The binder covered a mixed surface on an AMP-binding protein from Mycobacteriales: a patch of aromatic and aliphatic side chains on helices and strands, bordered by loops bearing charged and polar groups.

Target sequence: HHLSYEQLDTASSQLARILIAEGIGTEDTVAIALPRSPEAILAIWATTKTGAAFLPIDPNYPKDRITHMLSDSRAALGVTTTEHATTLPEPLPWLVIDTPDLETRCNTMDSRPITDTDRLRPLHTTNTAYLLYTSGSTGTPKGVVVTHQGLANLAAEQRERFTITPDSRTLAVA

The starting design, an 81-residue minibinder: MEEIKLDGLTFDSDIDFIGFVAAKLLGLEQAREEDGKDSEEFKELRQNIKDLLEEMKEEVSDDEKEIKEIIKFGLDFVEEL

Modelled complex:
């Protein structure tokens, strides 16, 4: 069973308001340290609605790898589950998405569409929307930056094959 | 941790692949809002993303049930949008 579009839209608007209340807005990065799950989809949509960039992280990666990704991306907050919360790097605030307290808080939030009046800062297409770290070459994983302008572009697939340094964080859609 | 390779693309994990699919769907949703459901720009992007997901679906081994579920989510999303 999967989320309908309407269910995703409603729930992600509620979760986005929680993220905004936690101080998340445009040009912030939110780590999505979740297994394959409806919650991962929900967290990604919610993050994007705040204007922040989402950064997928496999919570089962070695702690040193996760620490590097969080530091290099300057992640402001992460989203995870009760199962993984005790093994993730501690300096970052972690929002544990499957706790009763968060579920209750989310359910009480306004579910209407998010606009710039809700956001801490206006959202522009040049803002970063998505970060991906690759390990295709030898050495330290490198971050690939995708803007909102570049989200749906098929050329974004090709950028995943390039060796990209942190200096390329604002690379426009190809 | 299994490397995922689809249509010349390489993904280190399931969440990385989910992020990739999600990025395409978010871009489509954005185009619908900005250009309108009936615009040629939206219709072309919608078809391109659908074609990509169908190609990935055909390239993925039947053993990769989790990946096929992610692709199915994407195709269902495109259809509803």
């Amino acid at each position: 069973h999967h989320l309908s579009y309407e269910q995703l839209d409603t729930a992600s608007s509620q979760l986005a308001r929680i993220l905004i209340a936690e101080g998340i807005g445009t040009e912030d990065t939110v780590a999505i340290a979740l297994p394959r799950s409806p919650e991962a989809i929900l967290a990604i949509w919610a993050t994007t609605k705040t204007g922040a960039a989402f950064l997928p992280i496999d919570p089962n990666y070695p702690k040193d790898r996760i620490t590097h990704m969080l530091s290099d991306s300057r992640a402001a907050l992460g989203v995870t589950t009760t199962e993984h919360a005790t093994t993730l790097p501690e300096p970052l605030p972690w929002l544990v998405i499957d706790t009763p307290d968060l579920e209750t808080r989310c359910n009480t939030m306004d579910s209407r569409p998010i606009t710039d009046t809700d956001r801490l800062r206006p959202l522009h297409t040049t803002n970063t929307a998505y970060l991906l770290y690759t390990s295709g070459s030898t050495g330290t994983p490198k971050g690939v930056v995708v803007t909102h302008q570049g989200l749906a572009n098929l050329a974004a697939e090709q950028r995943e094959r390039f060796t990209i340094t942190p200096d390329s964080r604002t690379l426009a859609v190809a | 941790m299994e490397e995922i390779k689809l249509d010349g693309l390489t993904f280190d994990s399931d969440i990385d692949f989910i992020g990739f699919v999600a990025a395409k769907l978010l871009g489509l949703e954005q185009a619908r809002e900005e250009d309108g459901k009936d615009s040629e720009e939206f219709k072309e992007l919608r078809q391109n993303i659908k074609d990509l997901l169908e190609e990935m679906k055909e390239e993925v081994s039947d053993d990769e049930k989790e990946i096929k579920e992610i692709i199915k989510f994407g195709l269902d999303f495109v259809e509803e949008l």

The binder's first helix lay across target I44, W45, F54, P56 and Y130, while its third helix reached from target R36 to Y5. Every structure and binding outcome here is a prediction drawn from a modelled interface, not a measurement.

## Variant 1: I15V

Binder I15, early in the first helix, rested against target loop residues P56, I57 and D58. In silico, the I15V variant's affinity improved over the starting design, making it the current lead. Valine kept those contacts and added target P35, while the binder shifted and its S13 formed a hydrogen bond to target D58. The gain may have owed as much to this resettling as to valine itself.

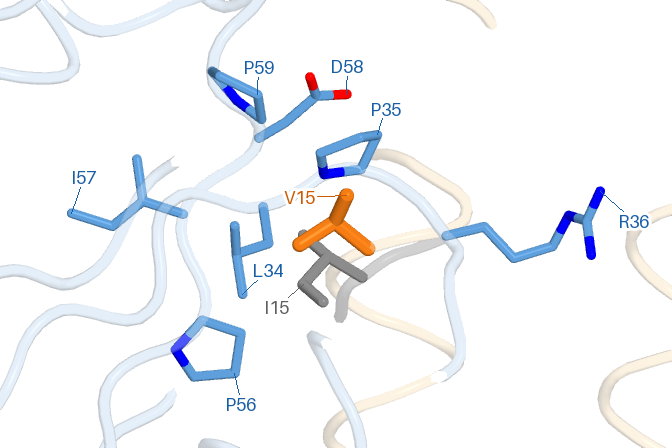
I15V beside target P35, P56, I57 and D58, with the old side chain gray, the new one orange and target residues blue. Here and below, any dashes link polar atoms that lie close in one sampled model; the text counts only contacts that most of the models share.

## Variant 2: E80D

Binder E80, at the end of the third helix, only grazed target Y5. With E80D, predicted binding held steady, and the lead was unchanged. Aspartate brushed target H2, S4 and Y5 in a shifted pose, apparently exchanging one marginal interaction for another.

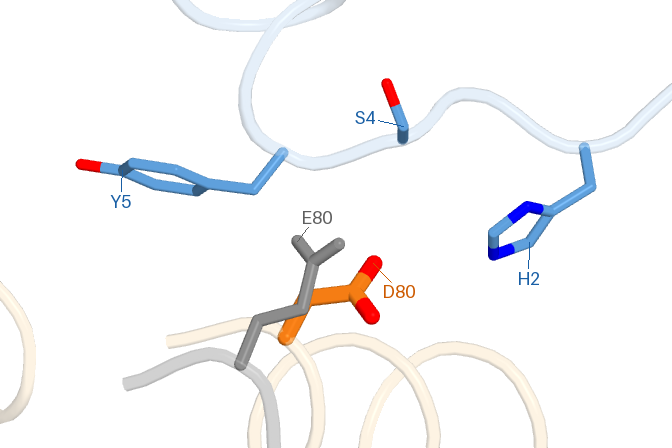
E80D near target H2, S4 and Y5.

## Variant 3: A22V

Binder A22, in the first helix, sat against target I44 and W45. The A22V variant was predicted to bind worse and was dropped. Valine also reached target I41, but the binder moved and its S13 lost the hydrogen bond to target D58. A branched side chain probably crowded this close approach between helices.

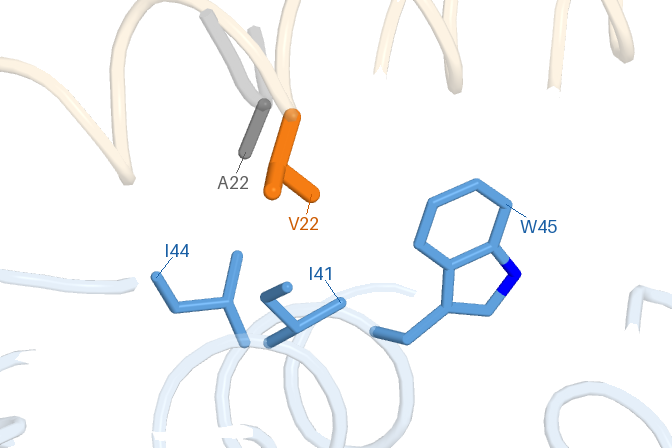
A22V with target I41, I44 and W45.

## Variant 4: F77Y

Binder F77, in the third helix, leaned on target Y5 and W45. For F77Y, computed binding was lower than the lead's. Tyrosine added contact with target L8 and hydrogen-bonded to target W45, while binder E29 lost its bonds to target Y5 and W45. The new hydroxyl may have displaced a better polar partner.

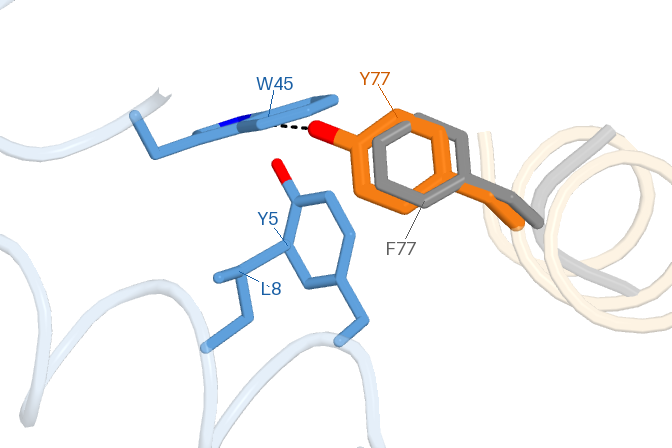
F77Y among target Y5, L8 and W45.

## Variant 5: D16E

Binder D16, in the first helix, hydrogen-bonded to target Y61. The D16E variant was predicted to bind about as well as the lead and was not retained. Glutamate preserved the bond and packed against target P56 and Y61, but binder S13 lost its bond to target D58. These changes plausibly offset each other.

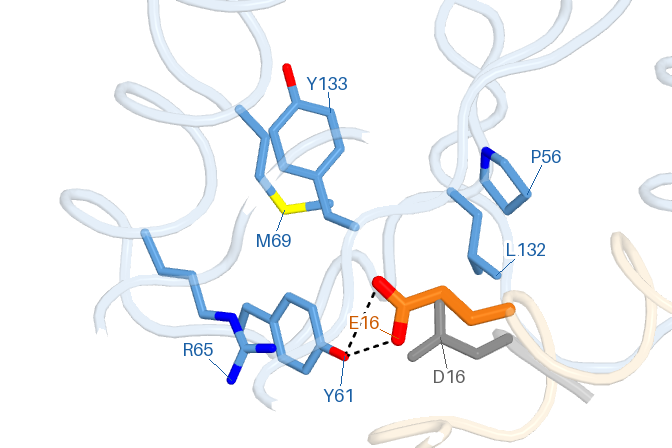
D16E beside target P56, Y61 and L132.

## Variant 6: I18Q

Binder I18, in the first helix, lay against target R36. In silico, the I18Q variant's affinity improved, and I15V/I18Q became the current lead. Glutamine kept that contact, reached target I41 and hydrogen-bonded to the backbone of target S37; binder D14 also gained a salt bridge to target R36. An amide likely suited this loop because it could pair with backbone groups, which isoleucine's side chain cannot do.

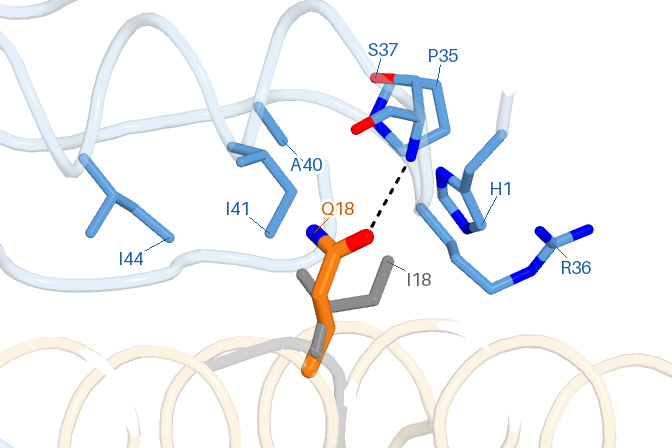
I18Q with target R36, S37 and I41.

## Variant 7: D12E

Binder loop residue D12 packed against target R65, formed a salt bridge with it, and hydrogen-bonded to the side chain and backbone of target S135. With D12E, modelled binding held steady, so aspartate stayed. Glutamate kept the salt bridge and side-chain bond but lost the rest, suggesting that the charge mattered more than its exact reach.

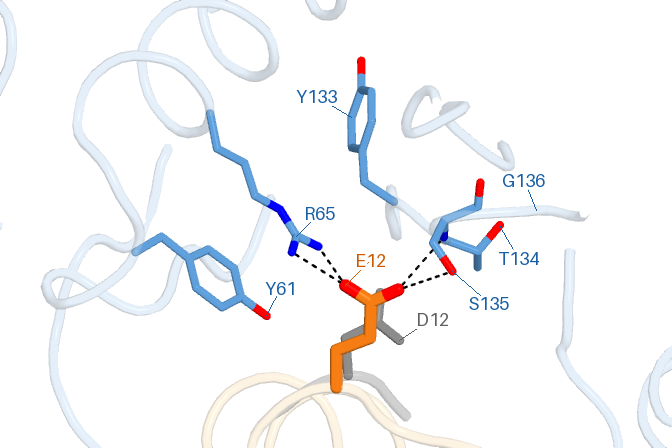
D12E near target R65 and S135.

## Variant 8: E69L

Binder E69, in the third helix, formed a salt bridge with target R36. The E69L variant brought no predicted gain or loss and was set aside. Leucine lay against the arginine, which lost its bridge to binder D14 and gained one to binder E66. The neighbouring acids seemed able to substitute for one another.

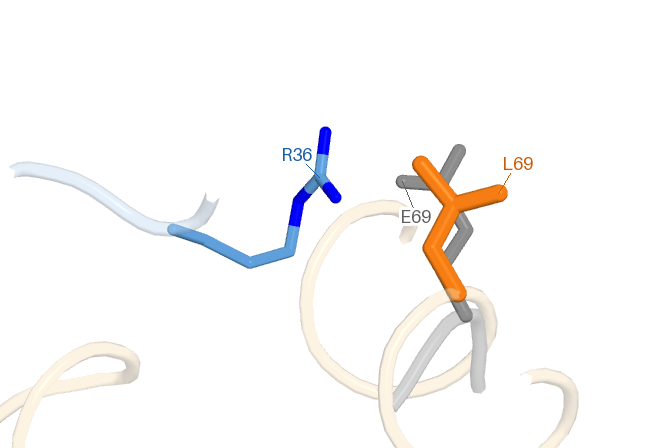
E69L beside target R36.

## Variant 9: A23V

Binder A23, in the first helix, touched target strand residue Y130. For A23V, predicted binding was far lower than the lead's. Valine also reached target F54 and L151, but the pose shifted, and packing was lost between binder V15 and target I57 and between binder D12 and target R65. The added bulk probably levered the helix out of position.

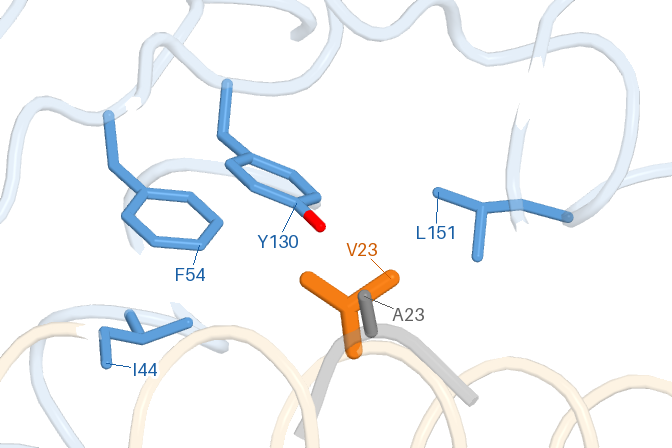
A23V among target F54, Y130 and L151.

## Variant 10: V15I

Binder V15 contacted target P35, P56, I57 and D58; this mutation restored the original residue. The V15I variant was predicted to bind about as well as the lead, which kept valine. Isoleucine touched target P35, R36 and D58, and binder Q18 lost its bond to target S37 as the backbone of binder F20 regained one to target Y130. Valine's earlier advantage therefore appeared to depend on its neighbours.

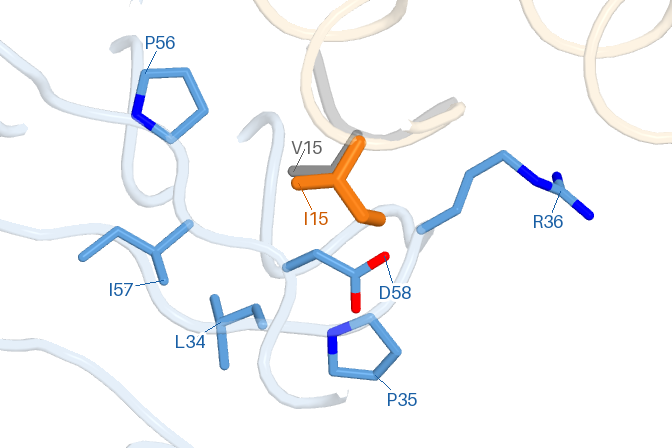
V15I with target P35, R36, P56, I57 and D58.

## Variant 11: E29I

Binder E29, in the first helix, hydrogen-bonded to target Y5 and W45. In silico, the E29I variant's affinity declined relative to the current lead. Isoleucine touched those rings without hydrogen bonding, and binder L25 slipped off target W45. Nonpolar contact apparently could not replace an acceptor for the tyrosine hydroxyl and indole NH.

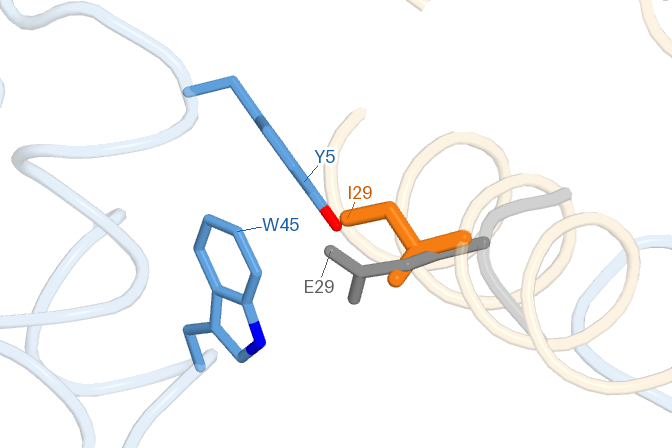
E29I beside target Y5 and W45.

## Variant 12: D16W

In the current lead, binder D16 hydrogen-bonded to target Y61 and touched target L132. With D16W, predicted binding weakened sharply. The variant could not be placed reliably, so its contacts offered no explanation. Since glutamate had been tolerated, the indole's bulk, the loss of the carboxylate, or both may have been responsible.

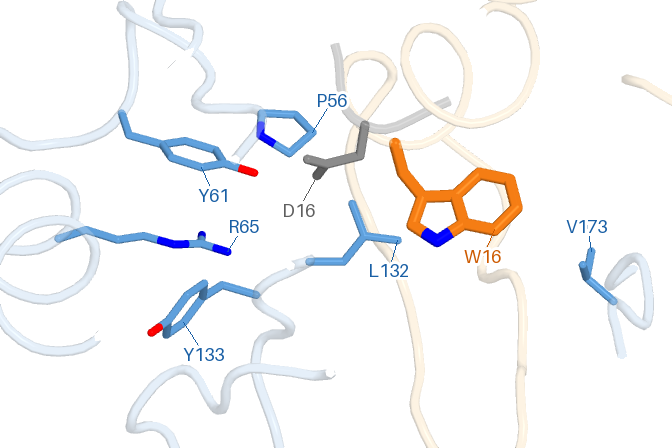
D16W with target P56, Y61, R65 and L132.

## Variant 13: F77W

Binder F77 still rested on target Y5 and W45. The F77W variant showed neither gain nor loss in computed binding, and phenylalanine stayed. Tryptophan extended the contact to target S4 and L8, while binder E29 lost its bond to target Y5 but kept that to W45. Size alone was thus unlikely to explain tyrosine's poorer result.

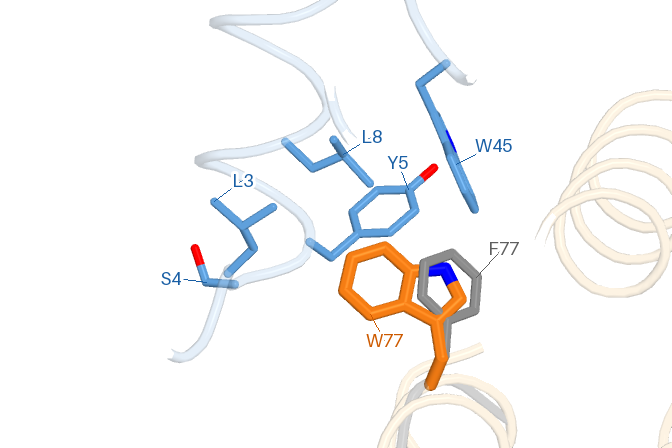
F77W among target S4, Y5, L8 and W45.

## Variant 14: L26R

Binder L26, in the first helix, nestled against target W45, T48 and F54. For L26R, predicted binding was lower than the lead's. Arginine stayed on target W45 and hydrogen-bonded to T48, but left target F54 for K49. Placing a positive charge at a largely nonpolar site, beside a lysine, probably cost more than the bond returned.

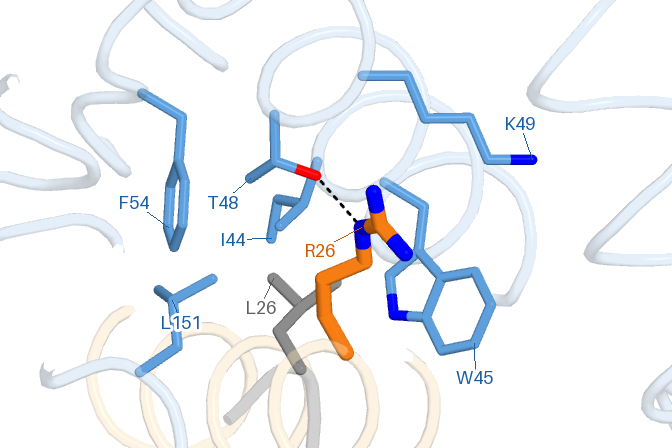
L26R with target W45, T48, K49 and F54.

## Variant 15: E80R

In the current lead, binder E80 hydrogen-bonded to the backbone of target Y5. The E80R variant was predicted to bind about as well and was not carried forward. Arginine found no lasting partner, suggesting that this position contributed little.

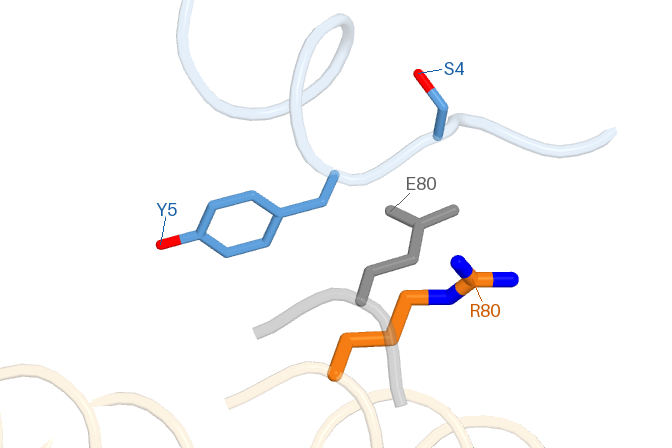
E80R near target S4 and Y5.

## Variant 16: E3H

Binder E3, in the N-terminal loop, made only glancing contact with target G136. In silico, the E3H variant's affinity was on par with the current lead, which stood. Histidine merely skimmed target S135, so neither residue seemed engaged enough to matter.

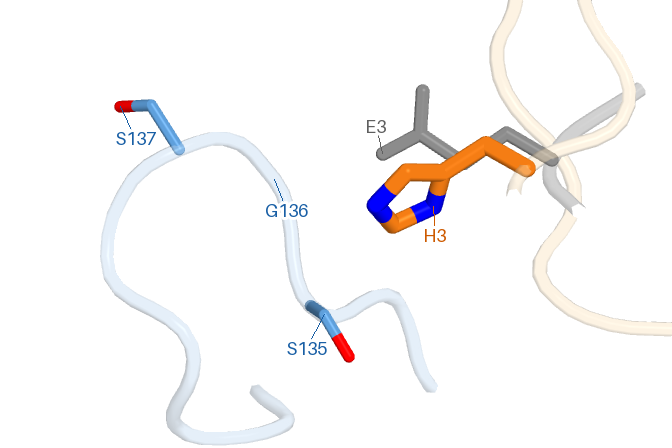
E3H near target S135, G136 and S137.

## What the target favored

The best design overall was I15V/I18Q, predicted to bind better than the starting design through a confidently modelled interface.

Final sequence: MEEIKLDGLTFDSDVDFQGFVAAKLLGLEQAREEDGKDSEEFKELRQNIKDLLEEMKEEVSDDEKEIKEIIKFGLDFVEEL

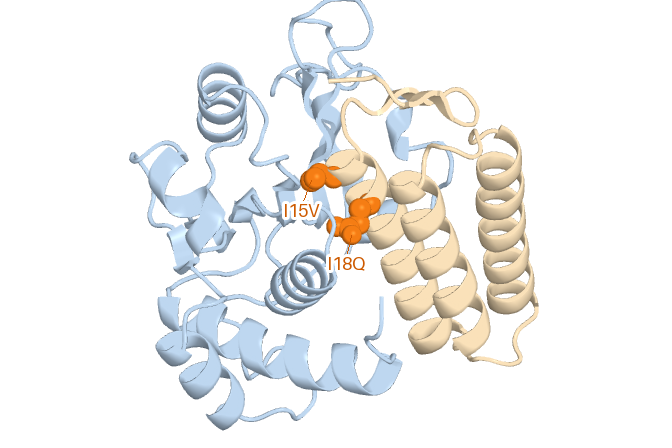
The final complex, with the target pale blue, the binder pale orange and the side chains changed by I15V/I18Q as orange spheres.

The predictions favored a closely seated first helix. That meant alanine at binder positions 22 and 23, facing target I44, W45 and Y130, and nonpolar leucine at 26. Binder position 15 suited an aliphatic residue, with valine ahead of isoleucine only before Q18 was present. On the binder's third helix, position 77 accepted phenylalanine or tryptophan against target Y5 and W45.

Around this core, the models favored matched polar groups: an amide at binder 18 for the backbone of target S37, and acids at binder 12, 16 and 29 for target R65, Y61 and the Y5–W45 pair, respectively. Binder positions 3, 69 and 80 tolerated the substitutions tried without benefit.

The binder changes to avoid, by these predictions, were added bulk at 22 and especially 23, tryptophan at 16, arginine at 26, tyrosine at 77 and loss of the hydrogen-bond acceptor at 29. Several of these reached new target residues yet lowered predicted affinity, so a side chain's new contacts had to be weighed against what it disturbed elsewhere.